Side-chain changes in a minibinder against a Pirellulaceae protein

The target is a carboxypeptidase regulatory-like domain-containing protein from Pirellulaceae, possibly a single domain of it. The site spans several strands and their neighbouring loops, mixing hydrophobic side chains with acidic and basic ones.

Target sequence: MNTTKPYGYLWLGIVLLGLAPMLGCDKSVATHPVSGKVVLANGSPANGGIVKFRTTSEEGEMVKASGKIQSDGSFQLSTFEDGDGALEGDHEVILFSPASGDGNVSVAPNFASKYRNYETSGLKFAIAPGENDIVIQLEAR

Starting design, a 78-residue helical minibinder: SNVSERIRERQRRRIRRVLDRLVRKLRRQRASGGDPGIAQEARELQFEASVLLKDDADIYADLARELERRRAEYRRAA

Structure prediction before any mutation:
Amino acid sequence: MNTTKPYGYLWLGIVLLGLAPMLGCDKSVATHPVSGKVVLANGSPANGGIVKFRTTSEEGEMVKASGKIQSDGSFQLSTFEDGDGALEGDHEVILFSPASGDGNVSVAPNFASKYRNYETSGLKFAIAPGENDIVIQLEAR
Amino acid sequence: SNVSERIRERQRRRIRRVLDRLVRKLRRQRASGGDPGIAQEARELQFEASVLLKDDADIYADLARELERRRAEYRRAA
Repeated sequence: MNTTKPYGYLWLGIVLLGLAPMLGCDKSVATHPVSGKVVLANGSPANGGIVKFRTTSEEGEMVKASGKIQSDGSFQLSTFEDGDGALEGDHEVILFSPASGDGNVSVAPNFASKYRNYETSGLKFAIAPGENDIVIQLEAR
Repeated sequence: SNVSERIRERQRRRIRRVLDRLVRKLRRQRASGGDPGIAQEARELQFEASVLLKDDADIYADLARELERRRAEYRRAA
């Protein structure tokens, strides 16, 4: 018999309604889709970098989500799996731009230094169950 | 182990997948003779990995050390 074991991603396709809810139903770590856009103070989209979101889970664990900022400023968050989003709750947000010493990254966005650390960033967003679409509007200095 | 430990392990596993993609991309770069597009993709993955590991050195110290080793190998090959 060449059937795959039902206990795994291949297995889940065979017994979706009967077993998947029992195995994948861990609401304390459920993620919700998050997409958005980073907009510079001058109104232009950020053209690269990485956004990082941080929250404390109900169990007290620090949980981080991140996403690459595309050339049009858009991003999608990942926590555990690509594109799975972030935990429900209030998140602090920071931004990273590649170091200029890495060759062709000299055109990366120049984020104000306050956005590099959670203590100075001031960026906060609430993530809700369901689809989340967030605009991160940066301030001048 | 508890829910917190499962969360840390799942996050650690995600970072390891990024590192595995980086290794594969670096191998493709060498096989291609230094294709600029492949080199750029590798640099982007290196940057992503470094951001994922920032401020979590106690949990991800072995992965951070692995990233630095791979970056050194890439630098020597270039």

Nothing here comes from an assay: the structures and all effects on binding are a model's predictions. Each mutant is made from, and compared with, the best design so far, called the parent. Mutations always refer to the binder.

1. R14Y/D56A. In the starting design, Arg14 on helix 1 rests against the target's Ser78 and Phe80, and loop residue Asp56 forms a salt bridge with target Lys64. For this pair, the model expects binding to hold, so the parent stays. Tyr14 spreads along the target loop from Ser78 to Asp82 and hydrogen bonds to Asp82, while Ala56 makes no lasting contact. Gains at one position may offset losses at the other, though salt bridges also shift elsewhere.

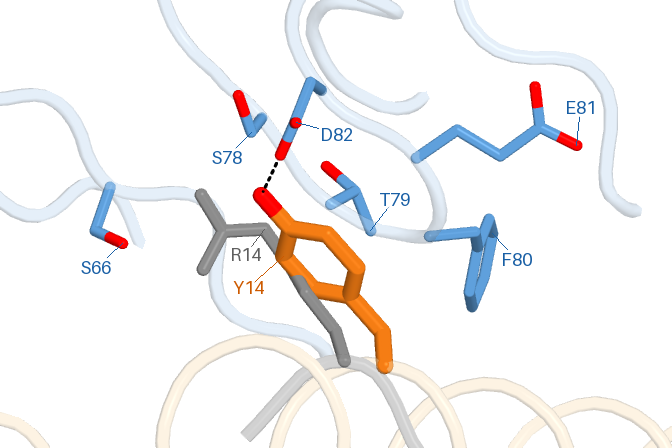
R14Y beside target Ser78, Phe80 and Asp82, with the old side chain in gray, the new one in orange and target residues in blue. These views use one predicted model apiece and draw its polar contacts as dashes; the text goes by what most predictions agree on, which may be fewer bonds.

2. R14E. This reverses the charge of the arginine lying against target Ser78 and Phe80. The mutant is predicted to bind far less strongly than the parent. It cannot be placed reliably on the target, so there are no new contacts to read. A likely problem is that the nearby target loop, with Glu81 and Asp82, is already acidic and would repel another carboxylate.

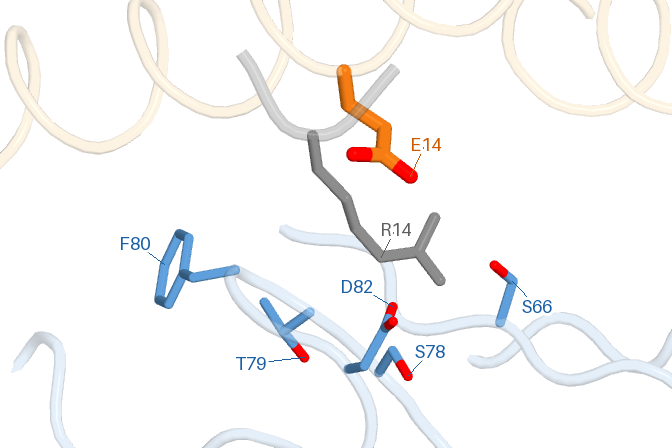
R14E with target Ser66, Ser78, Phe80 and Asp82.

3. K54A/R71I. The binder's Lys54, in a loop, makes a backbone hydrogen bond to target Lys52 and leans on target Phe96. Arg71 on helix 3 has no lasting contact. This binder is computed to bind more strongly, and it becomes the parent. Ala54 keeps both interactions and Ile71 stays off the target, so the contacts do not explain the gain. Removing a positive charge near Lys52 may help, but either mutation could be responsible.

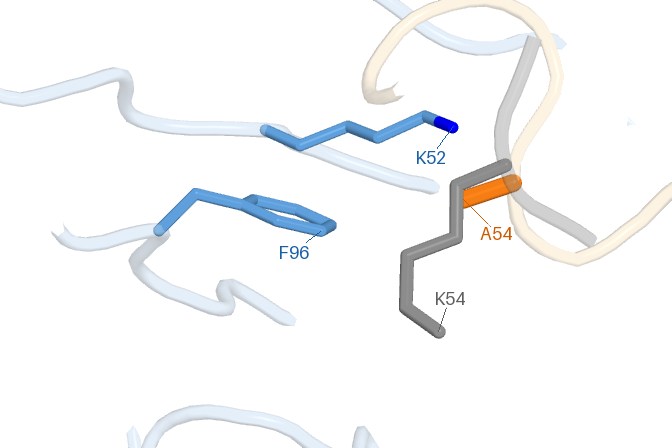
K54A with target Lys52 and Phe96.

4. R6E/F47L. Arg6 on helix 1 forms a salt bridge with target Asp26, and Phe47 on helix 2 covers the target's Gly49, Ile50, Phe96, Ser97 and Pro98. The model expects binding to stay about level, and neither mutation is kept. Glu6 only grazes target Lys27 and Val29, while Leu47 sits against target Ile50, Pro98 and Ala99. The binder's Glu44 also pairs with target Lys68. Leucine seems a workable hydrophobic substitute, although its effect is not isolated.

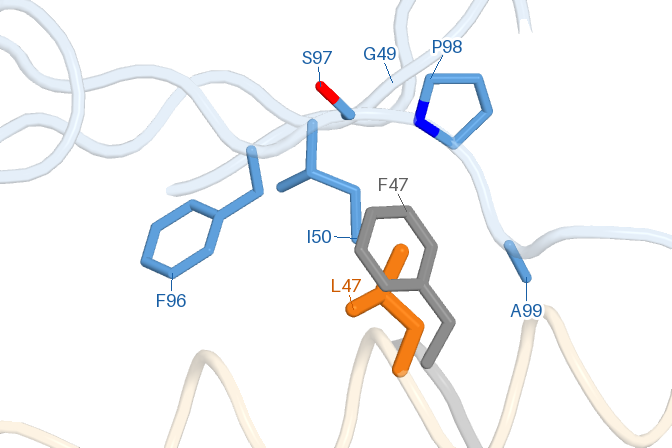
F47L with target Ile50, Phe96, Pro98 and Ala99.

5. R6H. Here the arginine paired with target Asp26 changes alone. In the prediction, the mutant binds about as strongly as the parent, which stays. His6 makes a hydrogen bond to Asp26 in place of the salt bridge, suggesting that a full positive charge is unnecessary here.

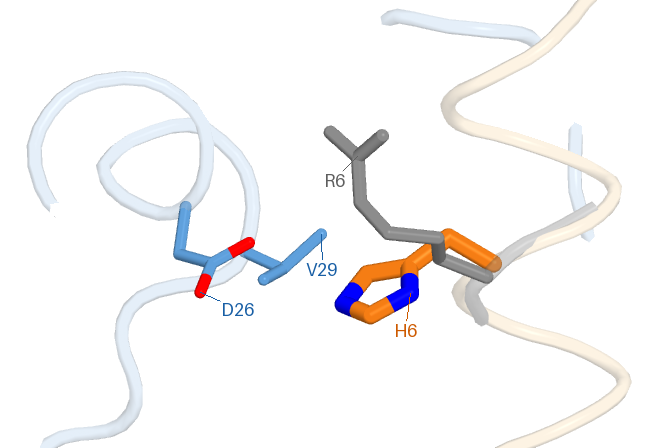
R6H with target Asp26 and Val29.

6. R14D/P36I. In the current parent, Arg14 lies against target Ser78 and Phe80 and hydrogen bonds to target Ser66 and the Ser78 backbone. Pro36 on helix 2 has no steady contact. This binder is modelled as binding far more weakly, with no dependable placement on the target. The part played by Ile36 is unknown, but the resemblance to R14E points to the acid at position 14.

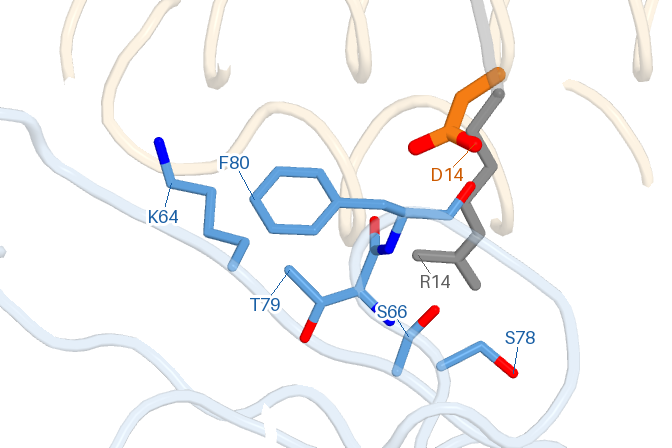
R14D, laid onto the earlier design's pose, with target Ser66, Ser78 and Phe80.

7. R6K/P36A. Lysine replaces the arginine that pairs with target Asp26, and alanine replaces the proline outside the interface. The model expects little change in binding, so the parent remains. Despite its positive charge, Lys6 forms no salt bridge and merely brushes target Val29. Ala36 makes no contact, and the backbone hydrogen bond from binder Ala54 to target Lys52 drops out. The Asp26 bridge again looks dispensable.

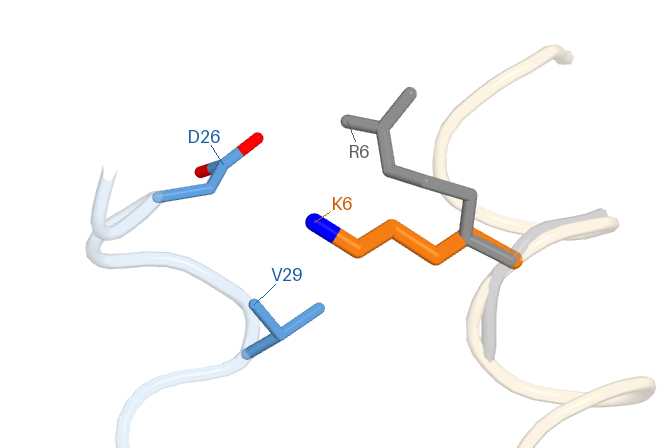
R6K with target Asp26 and Val29.

8. R6E/A77L. Arg6, the partner of target Asp26, changes along with Ala77, which lies off the interface on helix 3. The mutant is predicted to bind more strongly than the parent and takes its place. Glu6 only skims target Val29, and Leu77 has no steady contact. Elsewhere, binder Glu48 gains a salt bridge to target Lys68, while binder Asp55 loses one to target Lys52. The benefit may be indirect, and it cannot be assigned to either mutation alone.

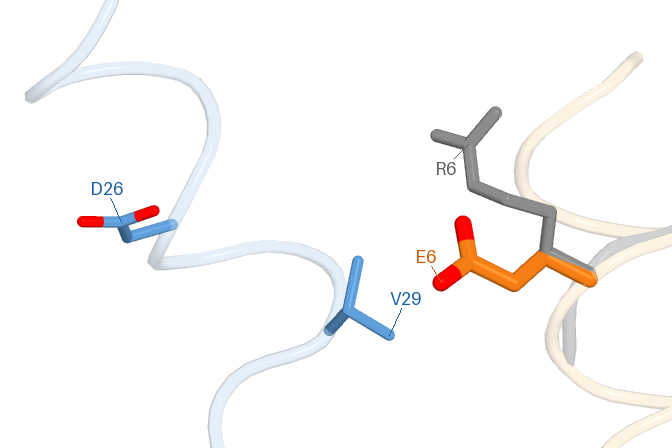
R6E with target Asp26 and Val29.

9. V23A. Val23 sits on helix 1 and makes no lasting contact with the target. For V23A, the model expects binding to rise, and the mutation is carried forward. Ala23 does not engage the target either, so the contacts offer no explanation. Alanine suits a helix better than the beta-branched valine does, and it may steady this one.

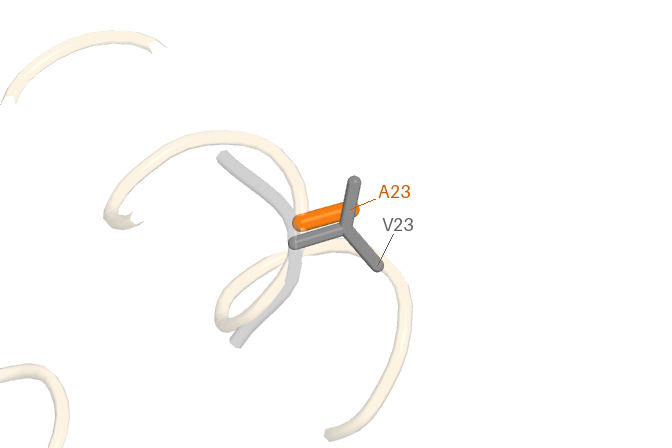
V23A, with no target residue close enough to be drawn.

10. E6K/I7V. In this parent, Glu6 lightly touches target Asp26 and Lys27, while Ile7 nestles among the target's Val29, Glu61, Val63 and Phe80. The mutant's predicted binding roughly matches that of the parent, which is retained. Lys6 makes no steady contact, and Val7 loses Glu61 but still meets Val29, Val63 and Phe80. Keeping those hydrophobic partners is probably enough.

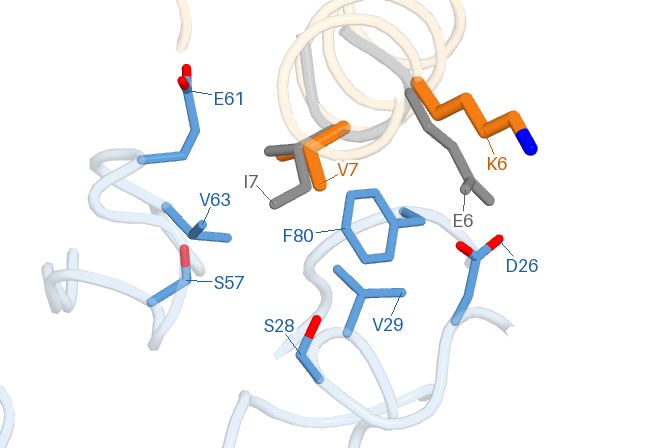
I7V and E6K with target Asp26, Val29, Glu61, Val63 and Phe80.

11. R10M/R14G. Both arginines rest on target Phe80, and Arg14 also hydrogen bonds to target Ser66 and Ser78. This binder is computed to bind far more weakly than the parent. Met10 still reaches Phe80 and adds target Val29, but Gly14 holds nothing, and the bridge from binder Glu48 to target Lys68 is lost. Glycine is the likelier cause, since it removes a well-connected side chain and tends to loosen helices, though it is not tested alone.

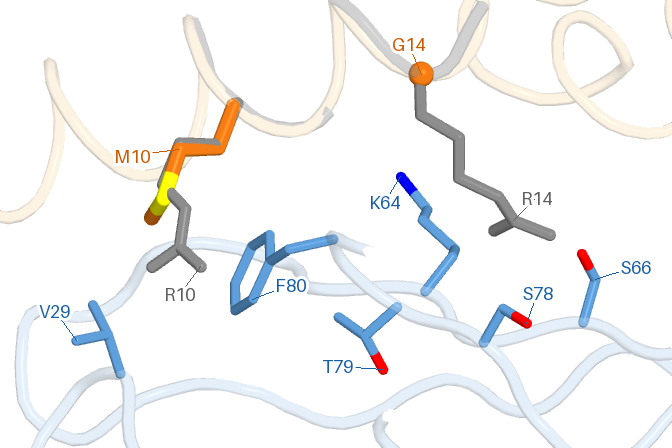
R14G and R10M with target Val29, Ser66, Ser78 and Phe80.

12. I7K/L52I. Ile7 occupies the patch around target Val29, Val63 and Phe80, while the binder's Leu52 only grazes target Lys52 and Ser66. The model expects binding to fall sharply. Ile52 behaves much like the leucine. Lys7 finds polar partners on the target (the Ser28 backbone, Ser57 and Glu59) but leaves Glu61 and Val63. The binder's Glu48 salt bridge and Ala54 backbone hydrogen bond also disappear. The new polar contacts probably cannot repay the cost of putting a charge in a hydrophobic patch.

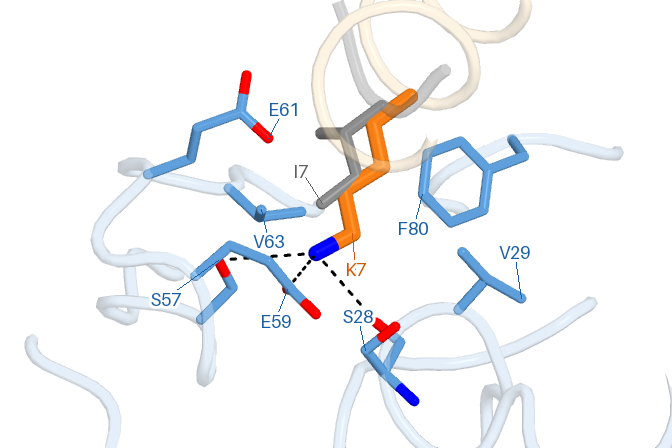
I7K with target Ser28, Val29, Ser57, Glu59, Val63 and Phe80.

13. Q11W. Gln11 on helix 1 touches target Val63 and Phe80 and hydrogen bonds to the backbone of target Lys64. The mutant is predicted to bind about as well as the parent and is not kept. Trp11 lies against target Lys64, Ala65 and Thr79 instead, and binder Arg14 loses its contact with Phe80. The large ring appears to trade one set of interactions for another of similar worth.

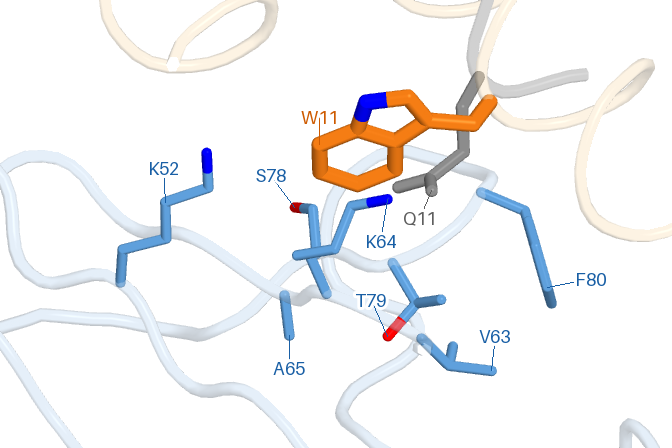
Q11W with target Val63, Lys64, Ala65, Thr79 and Phe80.

14. I7W/R14H. Both old residues touch target Phe80, with Ile7 also reaching target Val29 and Val63, and Arg14 bonding to target Ser66 and Ser78. This binder is modelled as binding more weakly than the parent. Trp7 gives up Val29 and reaches target Ser57 and Leu87, while His14 keeps Phe80 but makes neither hydrogen bond. Salt bridges form to target Asp82 and Asp102, and the one to target Lys68 goes. The lost hydrogen bonds, the bulk of tryptophan, or both could account for the decline.

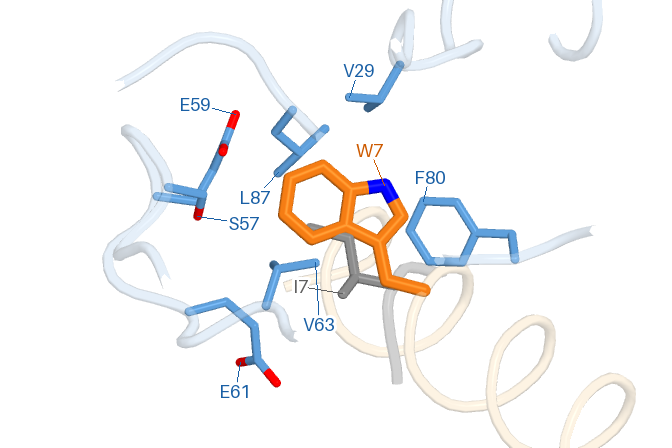
I7W with target Val29, Ser57, Val63, Phe80 and Leu87.

15. V3E/R8Y. Near the start of helix 1, Val3 touches target Glu59 and Arg8 forms a salt bridge with target Glu61. The model expects binding to hold, leaving the parent in place. Glu3 meets target Val29 and sits near the like-charged Glu59, Tyr8 has no steady contact, and binder Ser4 gains a hydrogen bond to Glu61. Charge pairing seems to matter little here, perhaps because water screens it.

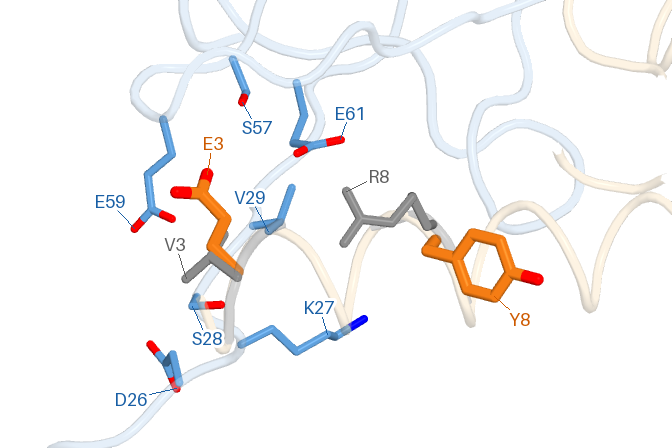
V3E and R8Y with target Val29, Glu59 and Glu61.

16. R8P/F47N. Arg8 pairs with target Glu61, and Phe47 covers the target surface around Ile50, Phe96 and Pro98. The mutant is predicted to bind far less strongly than the parent. Pro8 hardly reaches Glu61, and Asn47 only brushes Pro98. Binder Ile7 also loses Glu61, and binder Glu48 loses its salt bridge. Since tyrosine and leucine are tolerated at these positions in other mutants, the likely causes are proline distorting helix 1, a polar residue abandoning the hydrophobic surface, or both.

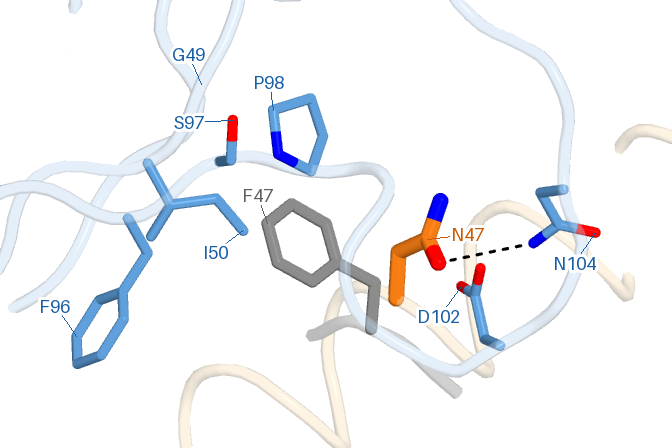
F47N with target Gly49, Ile50, Phe96, Ser97 and Pro98.

The best design overall is mutant 9, which carries R6E/V23A/K54A/R71I/A77L. It is predicted to bind far better than the starting design, and its interface is modelled with confidence.

Final sequence: SNVSEEIRERQRRRIRRVLDRLARKLRRQRASGGDPGIAQEARELQFEASVLLADDADIYADLARELERRIAEYRRLA

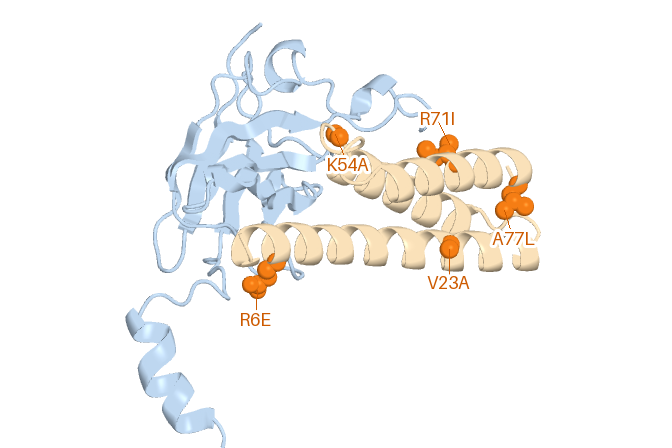
The whole final complex, with the target in pale blue, the binder in pale orange and the side chains that differ from the start as orange spheres.

The predictions favor a binder that covers two hydrophobic areas of this target. Around target Phe80, helix 1 supplies Ile7, Arg10, Gln11 and Arg14, with Arg17 pairing with target Glu81. Position 7 suits a compact hydrophobic residue such as isoleucine or valine, and position 11 accepts glutamine or tryptophan. Position 14 appears to need a large side chain that can both pack and hydrogen bond, meaning arginine or possibly tyrosine.

Around target Ile50 and Phe96, helix 2 supplies Phe47 and Val51, with leucine a plausible alternative at 47. Binder positions 51 and 54 make backbone hydrogen bonds to target Lys52, and alanine suffices at 54. The binder's Glu48 and Asp56 pair with target Lys68 and Lys64, respectively.

The clearest thing to avoid is an acid at position 14. The paired mutations also argue against glycine there, lysine at 7, proline at 8, a small polar residue at 47 and the combination I7W/R14H. The salt bridges from positions 6 and 8 look optional. The predicted gains all come from mutations at the edge of the interface or away from it, with the central contacts left intact.